# An antibody Fv against a Caenorhabditis ubiquitin-like domain-containing protein

Target, a ubiquitin-like domain-containing protein from Caenorhabditis: MSTPVPSPMDPLNRIIINVEGLGNFAEKYLFHPDLSIAKLLIRVACDLGRPLEHLCFMFNGIVIEGTETPNELGIKYDDEIEVILIYKRPVAIK

Starting Fv, numbered sequentially along each chain: VH: DVQLQESGPSLVKPSQTLSLTCSVTGDSIRRGRWSWIRKFPGNRLEYMGYVSRRDRTYYNPSLKSRISITRDTSKNQYYLDLNSVTTEDTATYYCANLSKFYWGQGTLVTVSA VL: DIVLTQSPATLSVTPGNSVSLSCRASQSVRDMVHWYQQKSHESPRLLIKYAYQLDSGIPSRFSGSGSGTDFTLSINSVETEDFGMYFCQQRYNRPYTFGGGTKLEIK

Structure prediction before any mutation:
């Protein structure tokens, strides 16, 4: 049983980011707020066992493009990101 | 089963504040975005805003800061306050979670002298 | 704001025939469109999520297609319980928006 205790004195200046979605996925990630968020998204995709291209991530109701940092997005300690499964659709064959 | 239930007055006078409560059972409002949506006469739906984790809020700019959405996680309830209402605010008000596709039954609020 | 334009506004159909309802977004919303049915004085009922994913318990005569800006809800062999209002909704960017609706009515 993990207890998600905030650590505002993290010596690496990292923050806790909650990621949840796909019905019952809910995990906490310790992440540096000035690193590219793509690195976090890749870790989440690995934890879900899904290709990154099948996933869409949202913060504060806005789709994350993947080029941003948590600081650029305004993500603070203990904030949450939603993860959504969106399959690549088949090309229609006429 | 998850249920969302709106409660509050069905009649509000112009210039007053419209105040509604959404009571949530079967899921916690501590996580996710918990929204208010209204449907006007004539079937036009308008997204009003949400409250979420860390009490973050978003409000539709169309409401021009007349809106406030708050929550009480100990009661598992969240609230809508819409200030300075006019007859144009007459609508059916829904609480909803658009990520999980939860919808309340809706409550008609009429703004009338 | 992302505008969703639904057409037609009203669609009259004889039960047993098939119909398609259109939703066009003013800018790309990727696959982030949902379709709802709403009957008089009821809350919206989710039919299709994320453009084409049929919600649990929805009859297979409903299907969704499209991406980006053009989306279609199809009803194969309309049944009498299908009459009512249909709305598309985007969840790509705030404020989330709804289409003006298509009323499906008996011909």
């Amino acid at each position: 049983m993990s207890t998600p205790v905030p650590s505002p004195m993290d010596p690496l200046n990292r923050i806790i980011i909650n990621v949840e979605g796909l019905g019952n996925f809910a995990e906490k990630y310790l992440f540096h707020p000035d690193l590219s968020i793509a690195k976090l998204l890749i870790r989440v995709a690995c934890d879900l066992g899904r290709p990154l291209e099948h996933l869409c991530f949202m913060f504060n109701g806005i789709v994350i493009e993947g080029t941003e940092t948590p600081n650029e997005l305004g993500i603070k300690y203990d904030d949450e990101i939603e993860v959504i499964l969106i399959y690549k659709r088949p090309v229609a064959i006429k | 089963d998850v249920q969302l239930q709106e409660s509050g007055p069905s009649l509000v006078k112009p210039s007053q504040t419209l105040s509604l409560t959404c009571s949530v059972t079967g899921d916690s409002i501590r996580r996710g975005r918990w929204s208010w949506i209204r449907k006007f006469p004539g079937n036009r739906l308008e997204y009003m805003g949400y409250v979420s984790r860390r009490d973050r809020t978003y409000y539709n700019p169309s409401l021009k800061s007349r809106i406030s959405i708050t929550r009480d996680t100990s009661k598992n309830q969240y609230y809508l306050d819409l200030n300075s209402v006019t007859t144009e605010d007459t609508a059916t008000y829904y609480c909803a979670n658009l990520s999980k596709f939860y919808w309340g039954q809706g409550t008609l609020v009429t703004v009338s002298a | 704001d992302i505008v969703l334009t639904q057409s037609p506004a009203t669609l009259s159909v004889t039960p047993g025939n098939s119909v398609s309802l259109s939703c066009r977004a003013s800018q790309s919303v990727r696959d982030m469109v949902h379709w709802y049915q709403q009957k008089s004085h009821e809350s919206p009922r989710l039919l299709i999520k994320y453009a084409y994913q049929l919600d649990s318990g929805i009859p297979s005569r409903f299907s969704g297609s499209g991406s980006g800006t053009d989306f279609t809800l199809s009803i194969n062999s309309v049944e009498t319980e299908d009459f009512g209002m249909y709305f598309c909704q985007q969840r790509y960017n705030r404020p989330y928006t709804f289409g003006g609706g298509t009323k499906l009515e008996i011909k």

Nothing was measured at the bench; all structures and effects on binding were predicted by a model.

## 1. VH R31Q

Against the starting design, our first template, VH R31Q was at a large disadvantage in predicted binding. Arg31 in CDR-H1 had packed against the target's Glu20 and formed a salt bridge with it. Glutamine lacks the charge for that pairing, which may have mattered, but the mutant could not be placed reliably on the target.

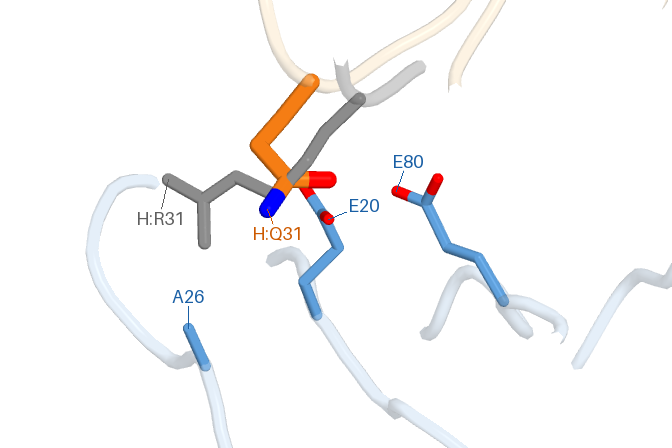
VH R31Q near target Glu20, Ala26 and Glu80, with the old side chain gray, the new one orange and target residues blue. Only one of the repeated predictions is pictured each time, with dashes for its possible hydrogen bonds; some don't hold up in repeat predictions, and the text doesn't count them.

## 2. VH R33Q

With VH R33Q, predicted affinity was higher than the template's. This CDR-H1 arginine had rested on target Gly61 and paired with Glu82, whereas glutamine only grazed Asn60 and Gly61. VH Ser99 lost its hydrogen bond to Glu82, but new ones joined the VH Arg53 backbone to target Glu80 and VL Arg94 to target Asn60. Since VL Arg91 also paired with Glu82, a second arginine there may have been surplus. The mutant became the template.

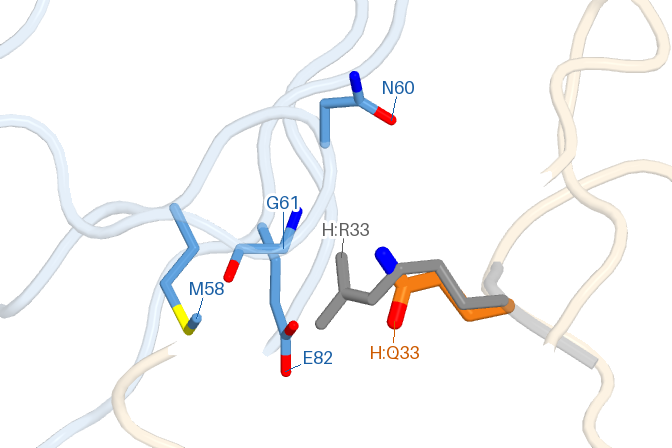
VH R33Q beside target Met58, Asn60, Gly61 and Glu82.

## 3. VH R53L, VH S99V and VL Y92F

The model suggested that VH R53L, VH S99V and VL Y92F together greatly hindered recognition. Arg53 in CDR-H2 had held target Asp78 by a salt bridge and a hydrogen bond to its backbone; leucine merely lay against Asp79. VH Val99 packed on the target's charged Glu82, and VL Phe92 gave up the tyrosine's contact with target Val63. Greasy side chains against carboxylates probably contributed, though the three changes could not be separated.

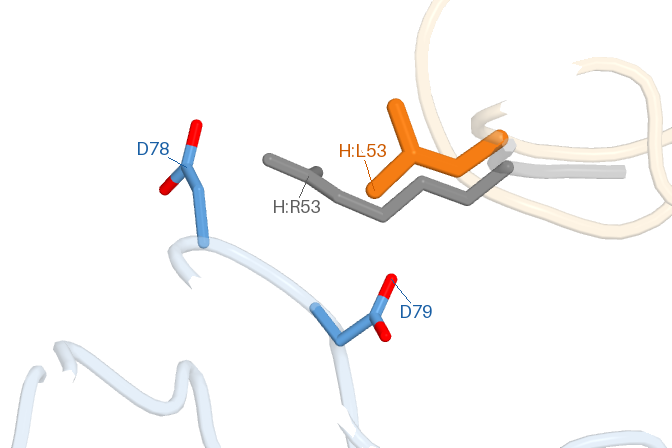
VH R53L with target Asp78 and Asp79, the old binder superposed on the new pose.

## 4. VL Q53Y and Y96S

VL Q53Y with Y96S was computed to be strongly unfavorable for binding. Gln53 in CDR-L2 had hydrogen-bonded to the backbone of target Leu85, and Tyr96 in CDR-L3 had brushed Met58 and Gly61. A bulky ring might disrupt the first contact and a small serine abandon the second, but no dependable complex emerged to show either.

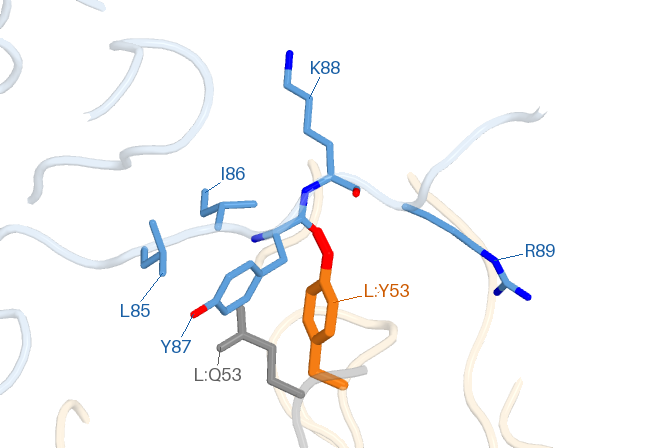
VL Q53Y alongside target residues Leu85 through Arg89.

## 5. VH Q33R and R56Y

Combining VH Q33R and R56Y left the template far ahead in predicted binding. The restored Arg33 regained its salt bridge to target Glu82. In CDR-H2, Arg56 had paired with target Asp79 and hydrogen-bonded to the Gly74 backbone; tyrosine did neither and lay on Asn60, to which VH Tyr50 lost a hydrogen bond. Arg33 had already done worse than glutamine, so Tyr56 need not explain the whole drop.

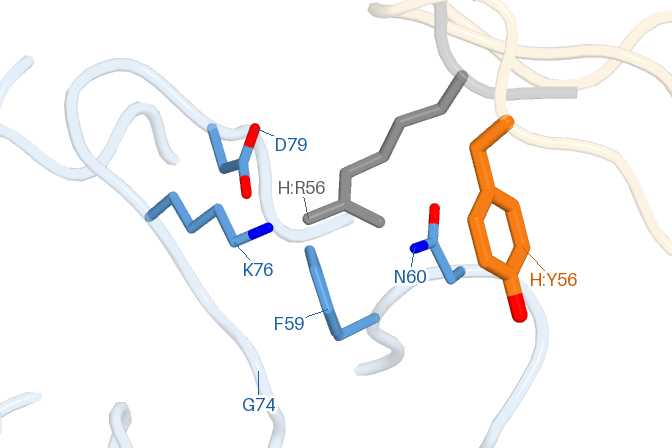
VH R56Y among target Phe59, Asn60, Gly74, Lys76 and Asp79.

## 6. VL D55E

The VL D55E mutant had a predicted affinity similar to the template's. Neither acid made a lasting contact with the target from this CDR-L2 position, so an extra methylene presumably had little to affect. Asp55 was kept.

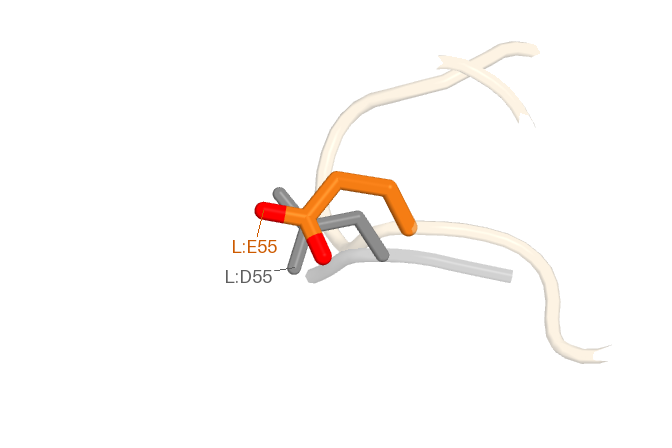
VL D55E, with no target residue near enough to draw.

## 7. VH R56F and VL Y50E

Modelling indicated that VH R56F with VL Y50E severely impaired recognition. Like tyrosine before it, VH Phe56 settled on target Asn60 and gave up Asp79 and Gly74. VL Tyr50 in CDR-L2 had covered target Ile84 and Ile86, while glutamate reached only Ile84. Removing a cation from an acidic patch and putting an anion on a hydrophobic one could each have been costly.

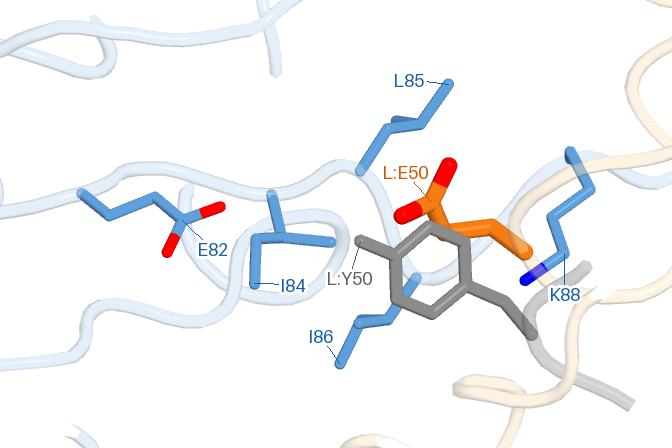
VL Y50E facing target Glu82, Ile84, Leu85, Ile86 and Lys88.

## 8. VH S99G, VL A51T and VL P95N

The combination of VH S99G, VL A51T and VL P95N was favorable for predicted binding. VH position 99 in CDR-H3 just skimmed target Glu82 before and after, and neither VL position touched the target consistently. VL Arg94 gained a main-chain hydrogen bond with target Gly61, while those from the VH Arg53 backbone to Glu80 and from VL Tyr52 to Tyr87 disappeared. Replacing the neighboring proline may have let CDR-L3 adjust, but the contacts did not clearly explain the gain. All three changes entered the template.

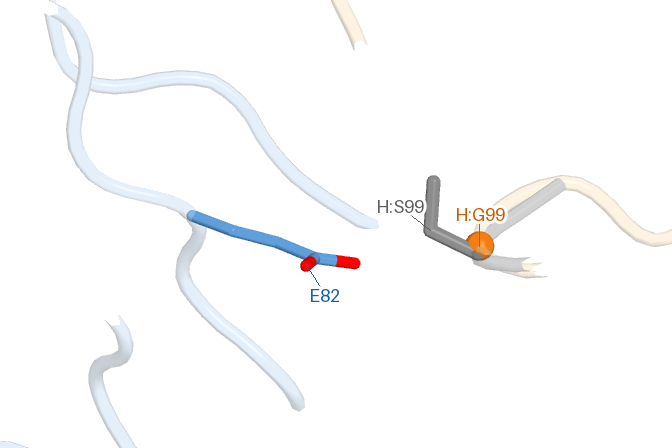
VH S99G next to target Glu82.

## 9. VH R56M, VL R94P and VL Y96F

VH R56M, VL R94P and VL Y96F together lost heavily to the template in computed binding. VL Arg94 had gripped the target's Asn60–Gly61 loop through packing and hydrogen bonds, and proline has neither its polar side chain nor a backbone NH. VH Met56 could not form a salt bridge to target Asp79, while VL Phe96 only removed a hydroxyl from a marginal contact. The mutant's orientation was uncertain, so these remained chemical arguments.

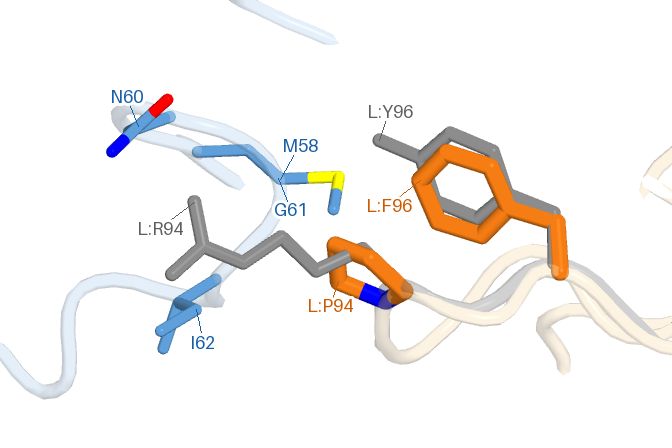
VL R94P and Y96F with target Met58, Asn60, Gly61 and Ile62, the mutant superposed on the template's pose.

## 10. VH R54K, VH R56N and VL Y50I

Predicted affinity was much lower with VH R54K, VH R56N and VL Y50I. VH Lys54 kept the arginine's bonds to target Asp79 and the Tyr77 backbone but lost its packing, and VL Ile50 touched target Ile86 as well as Ile84. VH Asn56, short and neutral, let go of Asp79 and Gly74, and VH Tyr50 lost its hydrogen bonds to target Asn60. The weakened CDR-H2 contacts seemed the likeliest cause.

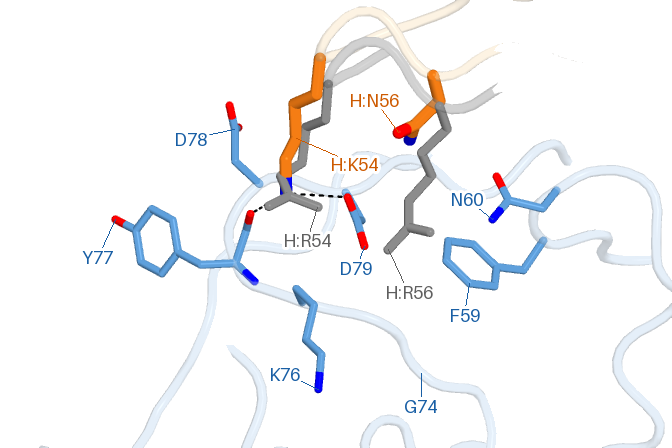
VH R54K and R56N near target Asn60, Gly74, Tyr77, Asp78 and Asp79.

## 11. VH G32R, R56N and G99L

According to the model, VH G32R, R56N and G99L badly compromised recognition. The Gly32 backbone in CDR-H1 had hydrogen-bonded to target Glu80, and Gly99 had sat close to Glu82. Large side chains may have crowded both sites, and Asn56 again lacked the charge to pair with target Asp79. No trustworthy binding mode was found to test these ideas.

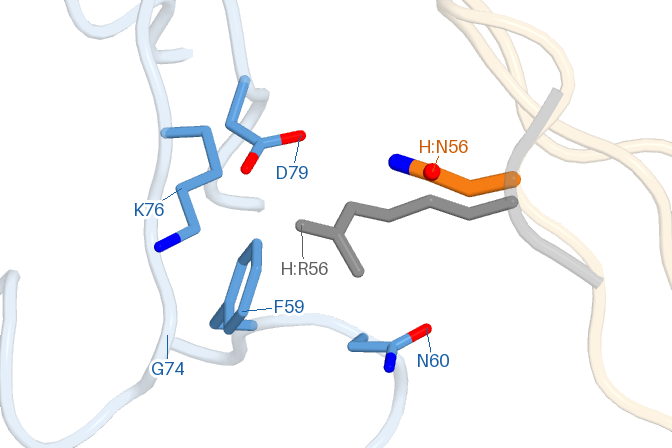
VH R56N near target Asn60, Gly74 and Asp79, the mutant overlaid on the template's pose.

## 12. VL R30W and R91V

VL R30W with R91V was highly unfavorable in the binding prediction. Arg30 in CDR-L1 had only lightly touched target Cys56 and Val63, but Arg91 in CDR-L3 had supplied the remaining salt bridge to Glu82. Valine could have left that carboxylate unpaired, although with the complex poorly defined, the tryptophan could not be ruled out.

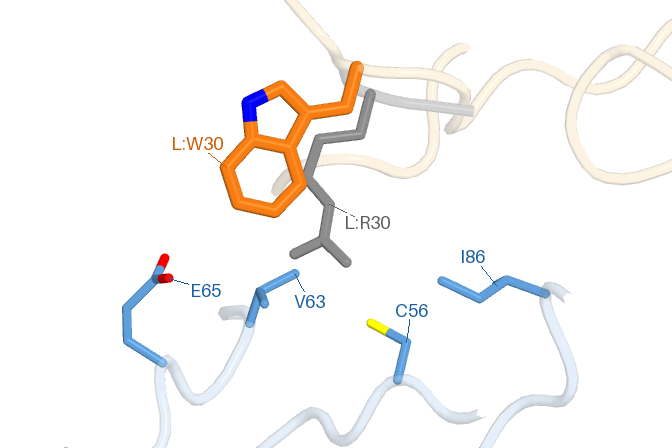
VL R30W by target Cys56, Val63, Glu65 and Ile86, the mutant overlaid on the template's pose.

## 13. VH G99K and VL Y50P

Set against VH G99K with VL Y50P, the template had a wide advantage in predicted binding. Lysine might have complemented target Glu82 but needed far more room than glycine. Proline removed the ring that had lain on target Ile84 and may have distorted CDR-L2. The model could not settle on a placement, leaving the cause open.

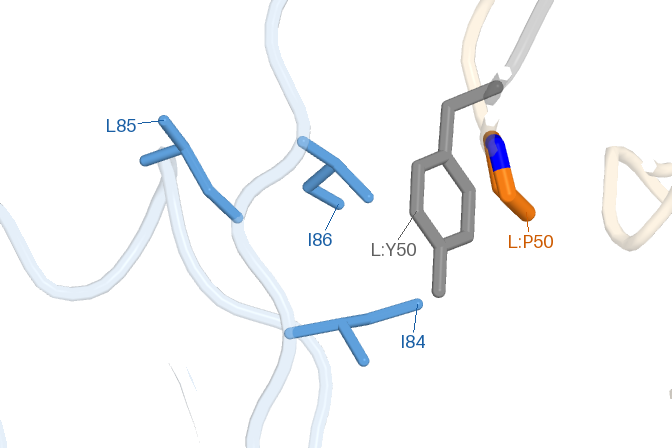
VL Y50P opposite target Ile84, Leu85 and Ile86.

## 14. VL D31L and N93Q

VL D31L with N93Q raised predicted affinity above the template's. Asp31 in CDR-L1, originally paired with target Arg89, had by now no stable contact, whereas leucine packed against Ile86. Gln93, like the asparagine, only skirted target Gly61 and Ile62, and VL Arg30 gained a salt bridge to Glu65. Hydrophobic packing offered a plausible explanation, though leucine was not tested alone. Both changes were carried forward.

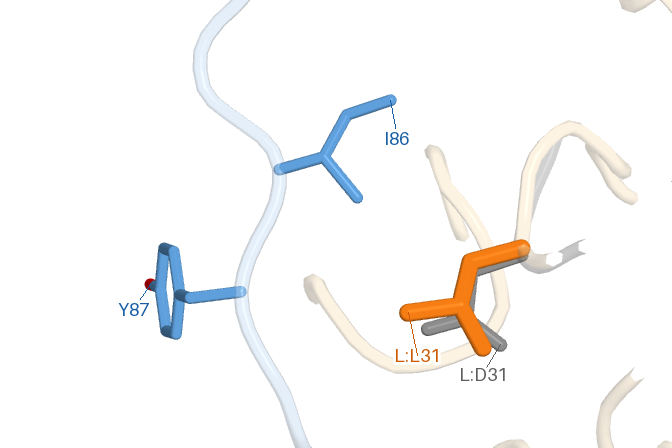
VL D31L beside target Ile86 and Tyr87.

## 15. VH Y50G

The calculation suggested that VH Y50G hindered recognition. This CDR-H2 tyrosine had hydrogen-bonded to both the side chain and backbone of target Asn60, and glycine made no sustained contact. As the only change, it showed that the tyrosine contributed, probably by securing that loop.

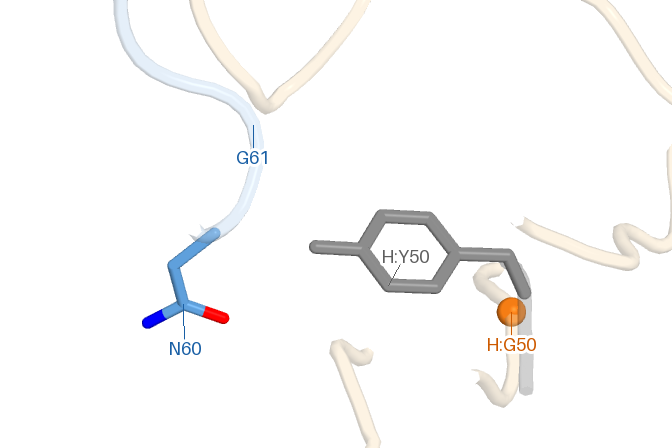
VH Y50G near target Asn60 and Gly61.

## 16. VH R56V, VH G99A and VL R91K

VH R56V, VH G99A and VL R91K were jointly unfavorable for modelled binding. VL Lys91 preserved the salt bridge to target Glu82, which VH Ala99, like glycine, scarcely reached. VH Val56 lost target Asp79 and Gly74, and the nearby VH Tyr50 and Arg54 lost hydrogen bonds to the target backbone. VH Arg31 regained its salt bridge to target Glu20, but that apparently did not compensate.

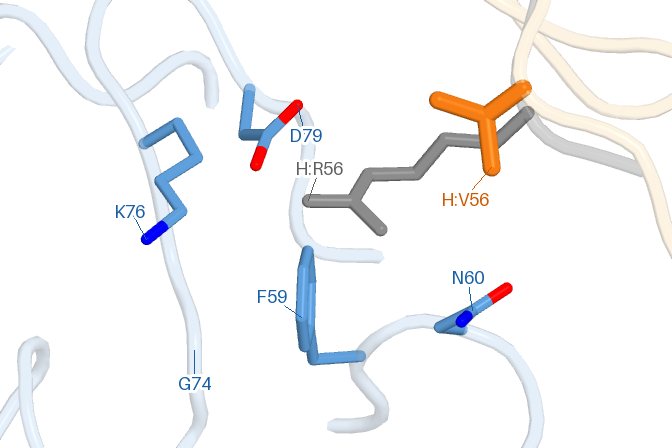
VH R56V among target Phe59, Asn60, Gly74, Lys76 and Asp79.

## The resulting design and the target's preferences

Mutant 14 was the best overall, with a confidently modelled interface and far better predicted binding than the starting Fv. It carried VH R33Q and S99G, and VL D31L, A51T, N93Q and P95N.

Final sequence: VH: DVQLQESGPSLVKPSQTLSLTCSVTGDSIRRGQWSWIRKFPGNRLEYMGYVSRRDRTYYNPSLKSRISITRDTSKNQYYLDLNSVTTEDTATYYCANLGKFYWGQGTLVTVSA VL: DIVLTQSPATLSVTPGNSVSLSCRASQSVRLMVHWYQQKSHESPRLLIKYTYQLDSGIPSRFSGSGSGTDFTLSINSVETEDFGMYFCQQRYQRNYTFGGGTKLEIK

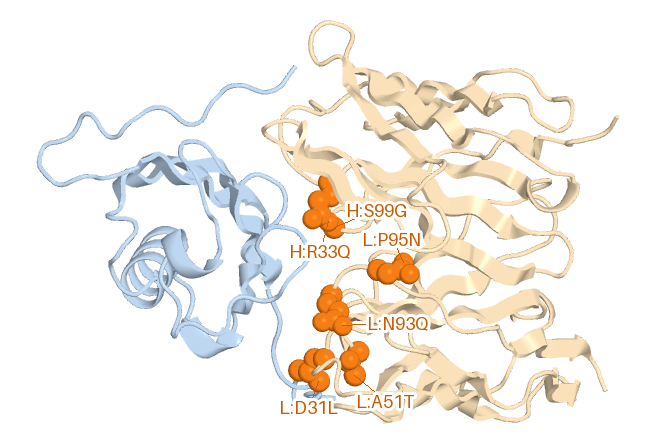
The final complex, with the target pale blue, the binder pale orange and side chains differing from the start as orange spheres.

The predictions favored long cationic side chains at the target's acidic sites: VH Arg53, Arg54 and Arg56 against Asp78 and Asp79, and VL Arg91 against Glu82. Every mutant lacking VH Arg56 fared worse, though each carried other changes. VH Arg31 was preferred to glutamine near target Glu20, even though their salt bridge came and went. More charge was not always better, since glutamine beat arginine at VH 33.

The target's Asn60–Gly61 loop suited hydrogen-bonding partners, VH Tyr50 and VL Arg94. Its hydrophobic patch of Met58, Val63, Ile84 and Ile86 suited nonpolar or aromatic groups, here VL Leu31, Met32, Tyr50 and Tyr92, with VL Gln53 bonding to the adjacent Leu85 backbone.

On the weaker evidence of combined changes, the predictions argued against bulk at VH 32 and 99, proline at VL 50 or 94, acids facing the isoleucines, and neutral replacements for the arginines that held the target's Asp78, Asp79 and Glu82 in the final design.